A tryptophan in a loop is the landmark of this site on the target, a GNAT family acetyltransferase from Methanomicrobia. Acidic residues flank it, and short stretches of strand and a second loop lie nearby.

Target sequence: MVTLGGDIDIFAVSEWDAEALLALYRAGGWWKEEWDPSHIPVLVRSTFSFVVAVHRQSGRTVGMGRAISDGVSDAYIQDLVVLPEFRNRGVGKALLMRLVDICRARGISWIALVAEPGTSDFYRESGFVVMEGHIPMRYQGGERTC

The starting design is an 81-residue minibinder: DELRDVVRRLVDAVAADDEAGIEAAGEDLERVLEARGLSDQMEYVRSAIEAMHEYLKENPDEAPESAKNALNSLYSYLKSQ

A model of the two together, with the target as the first chain:
């Protein structure tokens, strides 16, 4: 466990309150209302490392992040989000570095991510570098352009 | 699960401002933590319970939600140790 400012606890979990995580996915802008919330417990249990940030006084879950990995090759960090009222307090960096530390402690050295637009300075300040010439791509089957 | 039950009793006693219940559940939690080799976690648990208790004195209407949150947080943390 890592404690930030004496009042935010950050730790890895294998299960967590789905309603709290749903609120974080909504705050990140990644939740679509047609998606099945029952997938959240499965996602947490099956993720290589899932971390939460908890405000000690209220018990609220105020942030999350996760690493996707097979445990033996590479790791990819995603779903890093902090509730708006807890932003700019170092919670996001603490979540990120906790995931990096967990990955490195398991012998994983290639740790990558796709940064949201405008966030590259945040990751560079945390020890990440831009992979020049690489282009993030996603499959968009089923849309008009496909 | 004995750990989940004792954490629940402690958190519920705090939410109810039940001093006798806090003391009794705290003693049970100490025995459960010691039996699991987690005696080094008692200071963290005491700090978390005290912080929640102080918070609820200024926010009494939040007691049910804070108790739910604290149970989930403390149990999941201790289970992961």

The binder's fourth helix lies against that tryptophan, Trp16, while its third helix meets the target's Asp9 and the loop around Arg56. All structures here are generated by a model, and the effects on binding are computed from them, not measured. Each variant makes substitutions in the parent sequence, meaning the best binder design so far.

## Positions 73 and 80

What happens when Ser73 to Arg is combined with Ser80 to Ala? Predicted binding is much weaker. In the parent sequence, Ser73 rests against the target's Trp16, and Ser80 only grazes its Ala12. The variant has no reliable placement on the target. A long, charged arginine may fit poorly beside the tryptophan, though either substitution could be responsible.

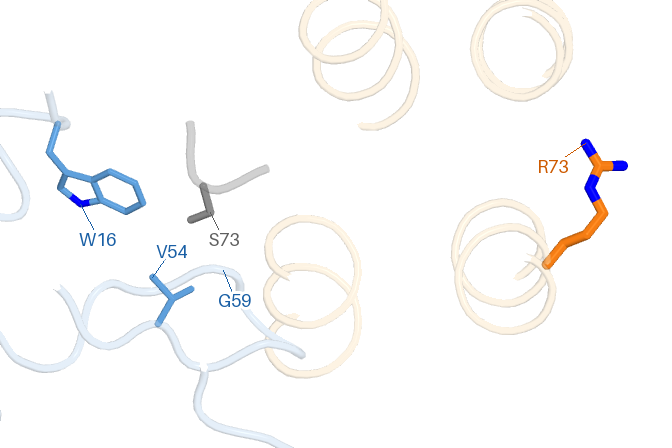
Ser73 to Arg, overlaid on the parent's pose, with the old side chain gray, the new one orange, and target Trp16, Val54 and Gly59 blue. Here and below, any dashes link polar atoms that lie close in one sampled model; the discussion ignores those that don't recur across predictions.

## Position 77

How does Tyr77 to Met fare? It weakens predicted binding. This fourth-helix tyrosine lies against the target's Met1 and Phe11, and with methionine the binder's position becomes uncertain. Methionine is hydrophobic but flexible, so the patch may prefer a broad, flat ring.

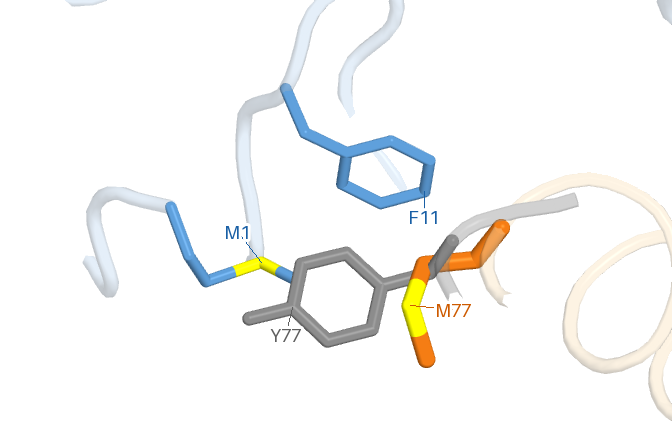
Tyr77 to Met, beside target Met1 and Phe11.

## Positions 72 and 77

What about Asn72 to His with Tyr77 to Arg? The pair is predicted to bind much more weakly. Asn72 only brushes the target's Trp16 and Asp17, whereas Tyr77 covers a nonpolar patch. No dependable complex emerges. Placing a charge on that patch is a plausible cause, although the histidine may contribute.

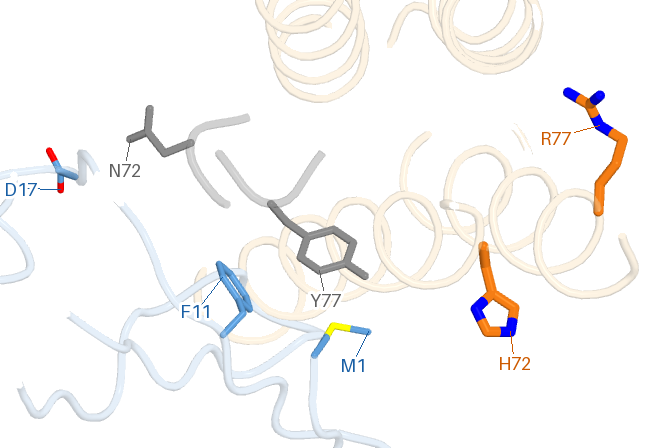
Tyr77 to Arg and Asn72 to His, overlaid on the parent's pose near target Met1, Phe11 and Asp17.

## Arginine at position 44

What does Tyr44 to Arg do in the third helix? Predicted binding becomes far weaker. Tyr44 touches the target's Met1, Asp9 and Arg56 and hydrogen-bonds to Asp9. Arginine could in principle pair with that aspartate, but the variant finds no convincing fit, perhaps because it lacks the ring and brings positive charge near Arg56.

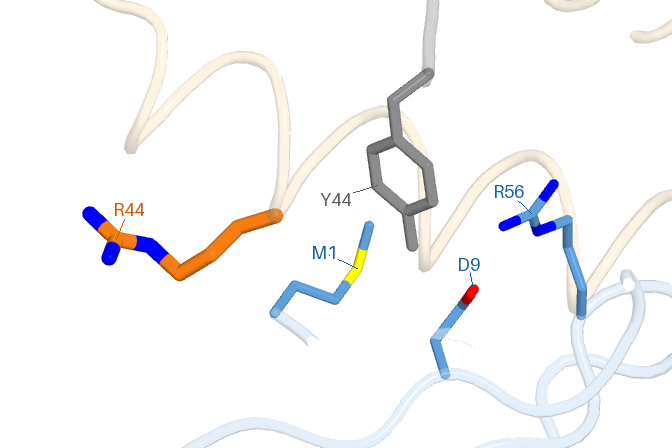
Tyr44 to Arg, overlaid on the parent's pose with target Met1, Asp9 and Arg56.

## Valine at position 44

How does a small nonpolar choice, Tyr44 to Val, compare? It too gives much weaker predicted binding, with no settled arrangement of the two proteins. Valine cannot hydrogen-bond through its side chain to the target's Asp9, and is probably too short to cover the same surface.

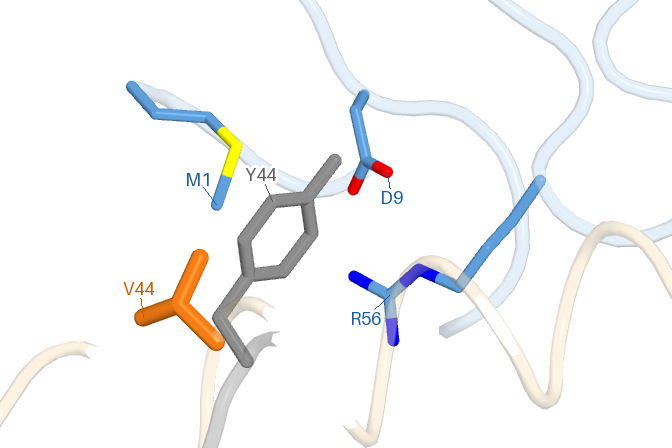
Tyr44 to Val, overlaid on the parent's pose with target Met1, Asp9 and Arg56.

## Position 66

What follows from Ser66 to Tyr? The variant's predicted binding is weaker. Ser66, in the fourth helix, scarcely reaches the target's Ser58. A larger residue might close that gap, but this variant cannot be placed with confidence, suggesting that tyrosine's size or shape is a poor match.

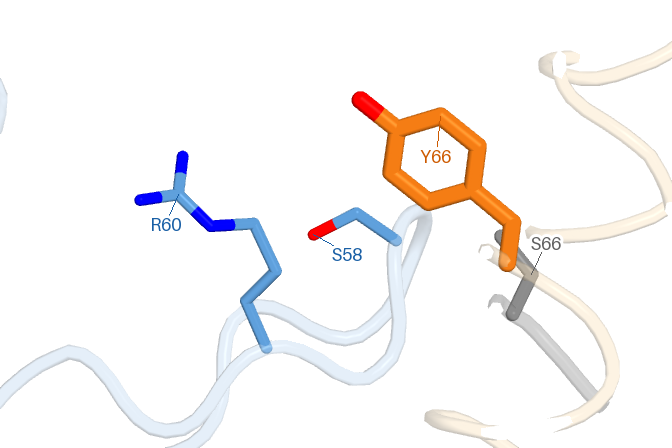
Ser66 to Tyr, near target Ser58 and Arg60.

## Positions 44 and 51

What if Tyr44 to Leu accompanies Ala51 to Leu? Much weaker binding is predicted, and the new contacts are uncertain. Leu44 cannot keep the hydrogen bond to the target's Asp9. Ala51 already nestles against the target's Arg56 and Gln57, so leucine may crowd them, but the two effects cannot be separated.

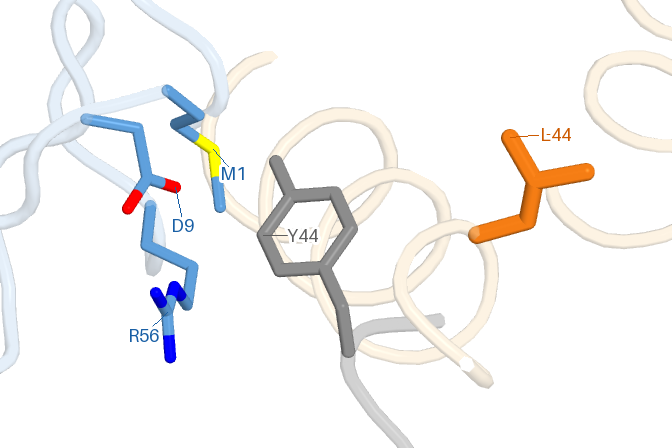
Tyr44 to Leu, overlaid on the parent's pose with target Met1, Asp9 and Arg56.

## Positions 51 and 72

How do two added rings, Ala51 to Tyr and Asn72 to Phe, perform? They leave predicted binding weaker, without a trustworthy bound structure. Tyrosine may be too bulky where alanine meets the target's Arg56 and Gln57, or phenylalanine may be ill suited beside its Asp17.

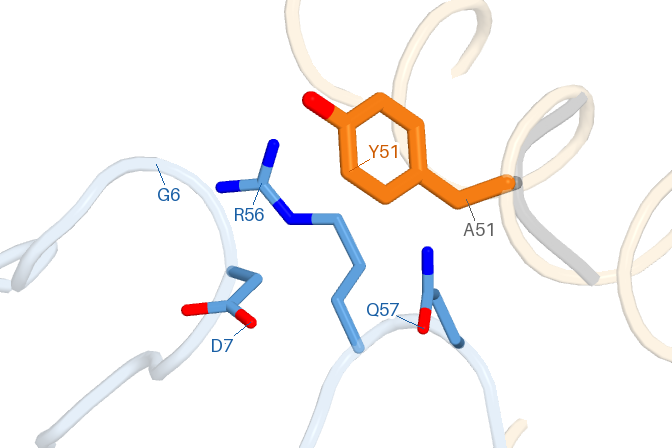
Ala51 to Tyr, among target Gly6, Asp7, Arg56 and Gln57.

## Positions 47 and 77

What comes of Ser47 to Tyr with Tyr77 to Ile? Predicted binding weakens sharply. The parent's Ser47 hydrogen-bonds to the target's Arg56, and its Tyr77 covers the target's Met1 and Phe11. Both contacting helices change at once, which may be why the variant has no clear docking position.

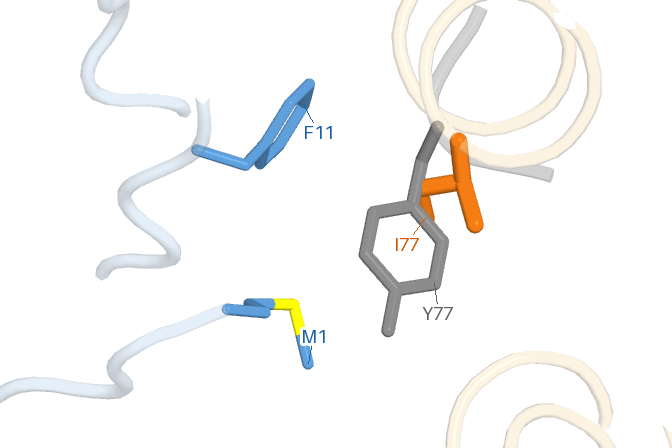
Tyr77 to Ile, overlaid on the parent's pose beside target Met1 and Phe11.

## Asparagine at position 77

And Tyr77 to Asn alone? This makes predicted binding much weaker, with no reliable complex to inspect. Short, polar asparagine is unlikely to cover the target's Met1 and Phe11. The milder loss with methionine fits the idea that nonpolar bulk matters here.

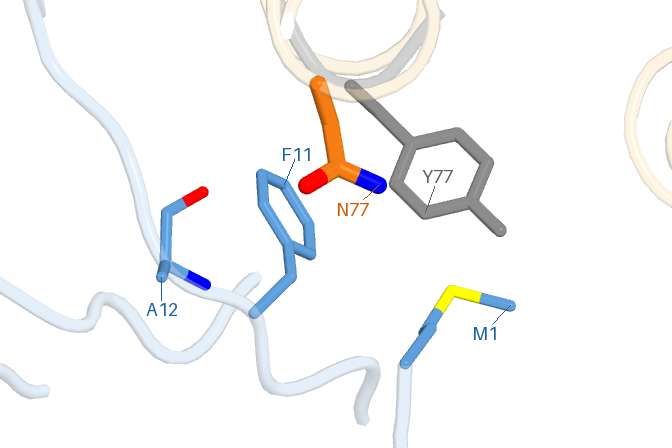
Tyr77 to Asn, overlaid on the parent's pose near target Met1, Phe11 and Ala12.

## Position 79

What does Lys79 to Arg change? Predicted binding is much stronger. Lysine, near the end of the fourth helix, forms a salt bridge with the target's Glu15. Arginine keeps the bridge and also lies against the glutamate, probably helped by its broad, flat charged group.

Nearby, the binder's Ser80 gains contact with the target's Val13 and a hydrogen bond to the Glu15 backbone, while Tyr44 loses contact with the target's Arg56. Arg79 joins the parent sequence.

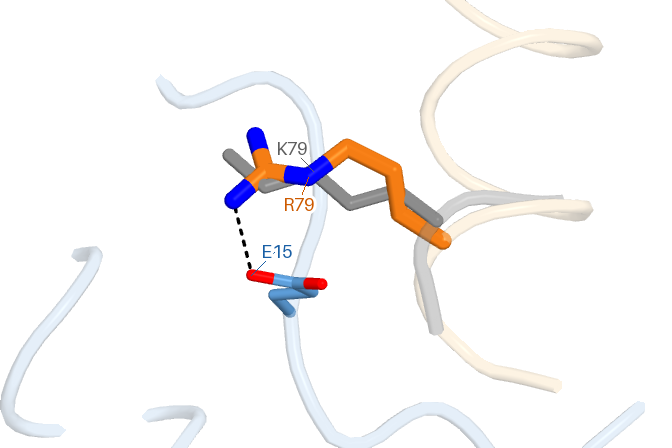
Lys79 to Arg beside target Glu15, with the old binder overlaid on the new pose.

## Positions 51 and 55

How does this parent respond to Ala51 to Leu with Tyr55 to Ser? Its predicted binding becomes far weaker. Both original residues touch the target's Gln57, and the variant's placement is doubtful. Crowding at 51, lost surface at 55, or both could spoil the fit against this loop.

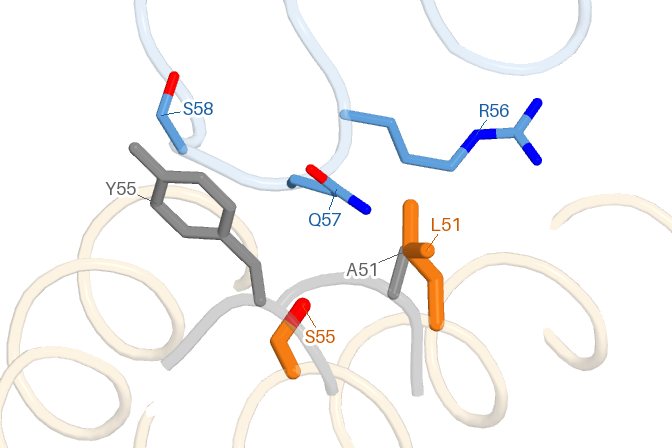
Ala51 to Leu and Tyr55 to Ser, facing target Arg56, Gln57 and Ser58.

## Phenylalanine at position 44

What is the effect of Tyr44 to Phe, which removes only a hydroxyl? Predicted binding is weaker. The ring still meets the target's Met1 and Asp9 and now reaches Arg56, but the hydrogen bond to Asp9 is gone.

Elsewhere, the binder's Ser73 gains contact with target Val54 but loses a hydrogen bond to the Gly59 backbone. Binder Asn72 and Arg79 also lose their packing against target Asp17 and Glu15, respectively. The ring seems enough to seat the binder, with the hydroxyl refining the fit.

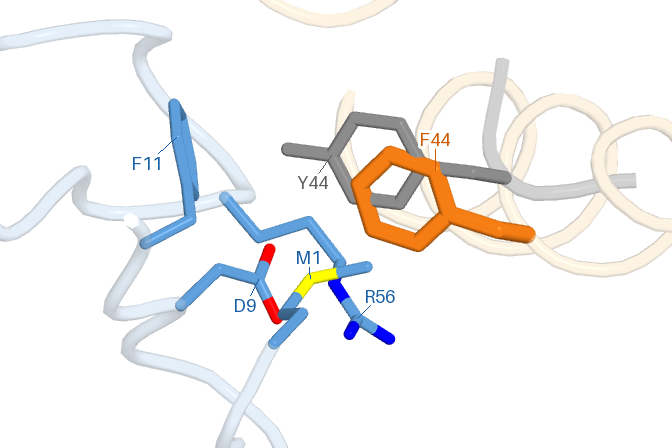
Tyr44 to Phe, with target Met1, Asp9, Phe11 and Arg56.

## Positions 31 and 66

Where do Arg31 to Ala and Ser66 to His lead? They give stronger predicted binding, and both enter the parent sequence. His66 rests against the target's Ser58, which serine hardly reaches. Position 31, in the second helix, makes no lasting target contact before or after.

The binder's Ser80 trades its hydrogen bond to the target's Glu15 backbone for bonds to the backbone and side chain of Ser14, and binder Ala48 loses contact with target Arg56. The histidine contact is a plausible source of the gain, but neither substitution is tested alone.

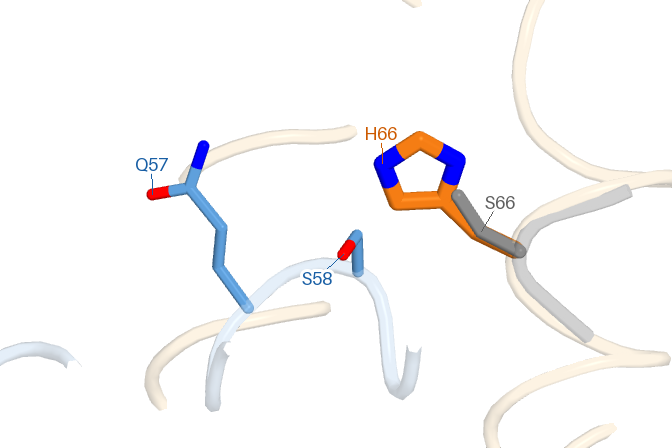
Ser66 to His, beside target Gln57 and Ser58.

## Positions 51 and 69

What results from Ala51 to Met with Asn69 to Thr? Binding is predicted to be much weaker, and no firm placement is found. Ala51 meets the target's Arg56 and Gln57, while Asn69 meets Gly59 and Arg60 of the same loop. Every enlargement of Ala51 so far accompanies a loss, suggesting limited room, though always alongside a second substitution.

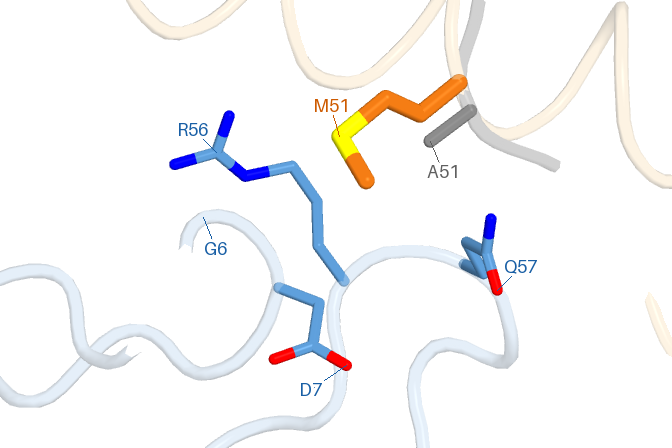
Ala51 to Met, among target Gly6, Asp7, Arg56 and Gln57.

## Position 80

How does Ser80 to Tyr turn out? It greatly weakens predicted binding. Serine touches the target's Val13 and hydrogen-bonds to Ser14, whereas the variant's contacts cannot be assigned reliably. Tyrosine also has a hydroxyl, but probably holds it too far out to make those bonds.

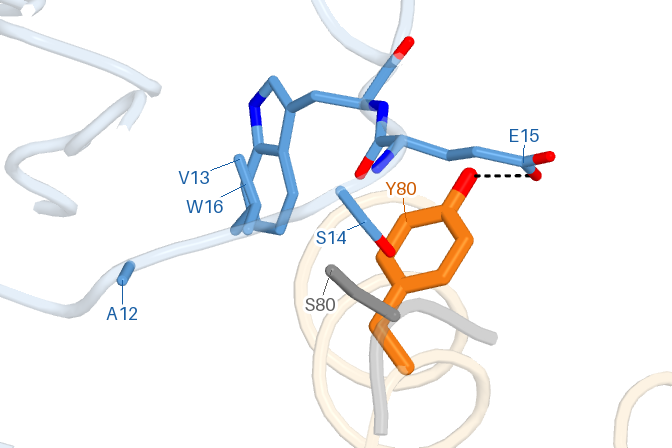
Ser80 to Tyr, alongside target residues Ala12 through Trp16.

## Position 52

What does Met52 to Ser bring? Predicted binding is far weaker. This third-helix methionine lies against the target's Gln57. Serine instead hydrogen-bonds to that residue's backbone, as the binder's His66 now does too. The added bonds apparently fail to repay the lost packing, and methionine may also help hold the binder's own helices together.

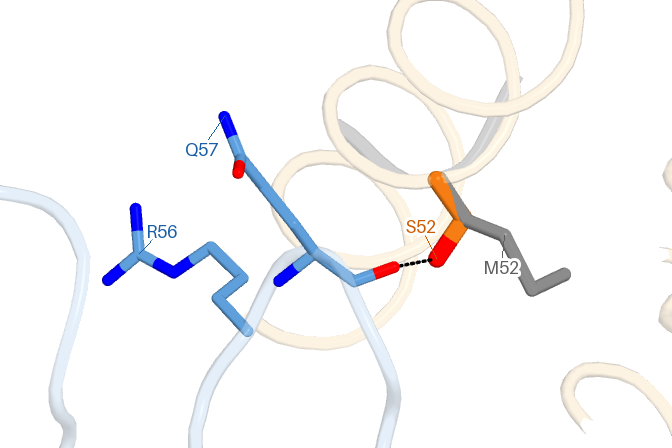
Met52 to Ser, near target Arg56 and Gln57.

## Positions 70 and 73

What happens with Ala70 to Thr and Ser73 to Met? The result is weaker predicted binding. Either residue at 70 only skims the target's Ser58 and Gly59. Met73 keeps contact with the target's Trp16 and adds packing against Val54 and Gly59, but gives up serine's hydrogen bond to the Gly59 backbone.

The binder's Ser47 also loses its bond to target Arg56, and Asn69 its contact with target Arg60. The extra bulk may nudge the binder away from that loop.

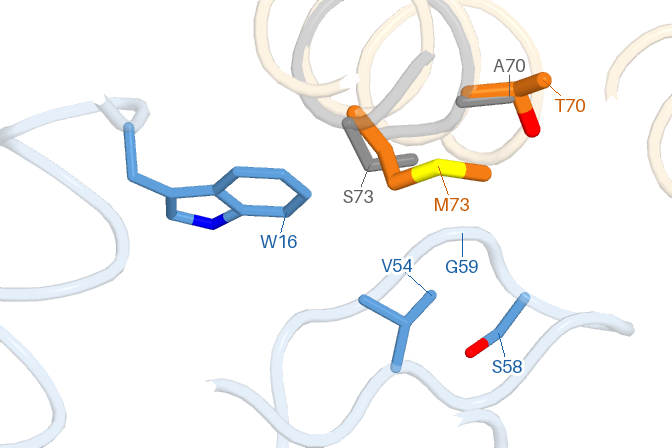
Ser73 to Met and Ala70 to Thr, with target Trp16, Val54, Ser58 and Gly59.

## What the target favors

The best design carries Arg31 to Ala, Ser66 to His and Lys79 to Arg. Its predicted binding is much stronger than the starting design's, and its interface is modelled with confidence.

Its sequence: DELRDVVRRLVDAVAADDEAGIEAAGEDLEAVLEARGLSDQMEYVRSAIEAMHEYLKENPDEAPEHAKNALNSLYSYLRSQ

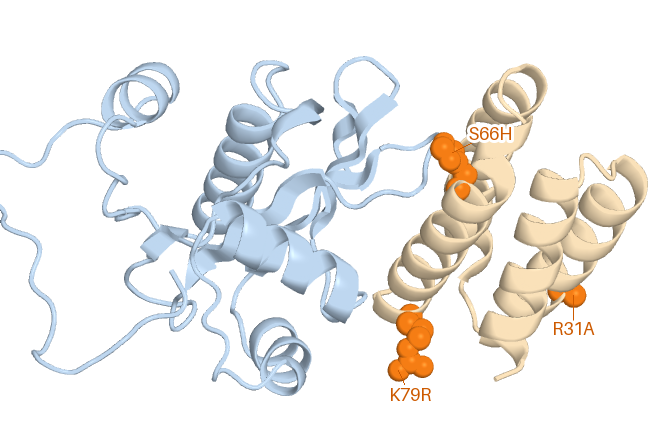
The whole final complex, with the target pale blue, the binder pale orange, and side chains that differ from the start as orange spheres.

The predictions favor tyrosine at two binder positions: at 44, where it offers both a ring and a hydrogen bond to the target's Asp9, and at 77, where it covers the target's Met1, Phe11 and Trp16. Every replacement tried at either position fares worse. Opposite the target's Glu15, they strongly favor arginine over lysine at 79.

Close to the target's loops, they favor small side chains: serine at 80 for bonds to Ser14 and, on the less direct evidence of paired substitutions, serine at 73 beside Trp16 and Gly59, serine at 47 for Arg56, and alanine at 51. Larger residues appear useful against the target's Gln57 and Ser58, where the binder has Met52, Tyr55 and His66, the histidine's benefit being seen only together with Ala31.

The predictions argue against charged or small polar residues in place of the two key tyrosines, against tyrosine at 66 or 80, and against trading Met52's packing for hydrogen bonds.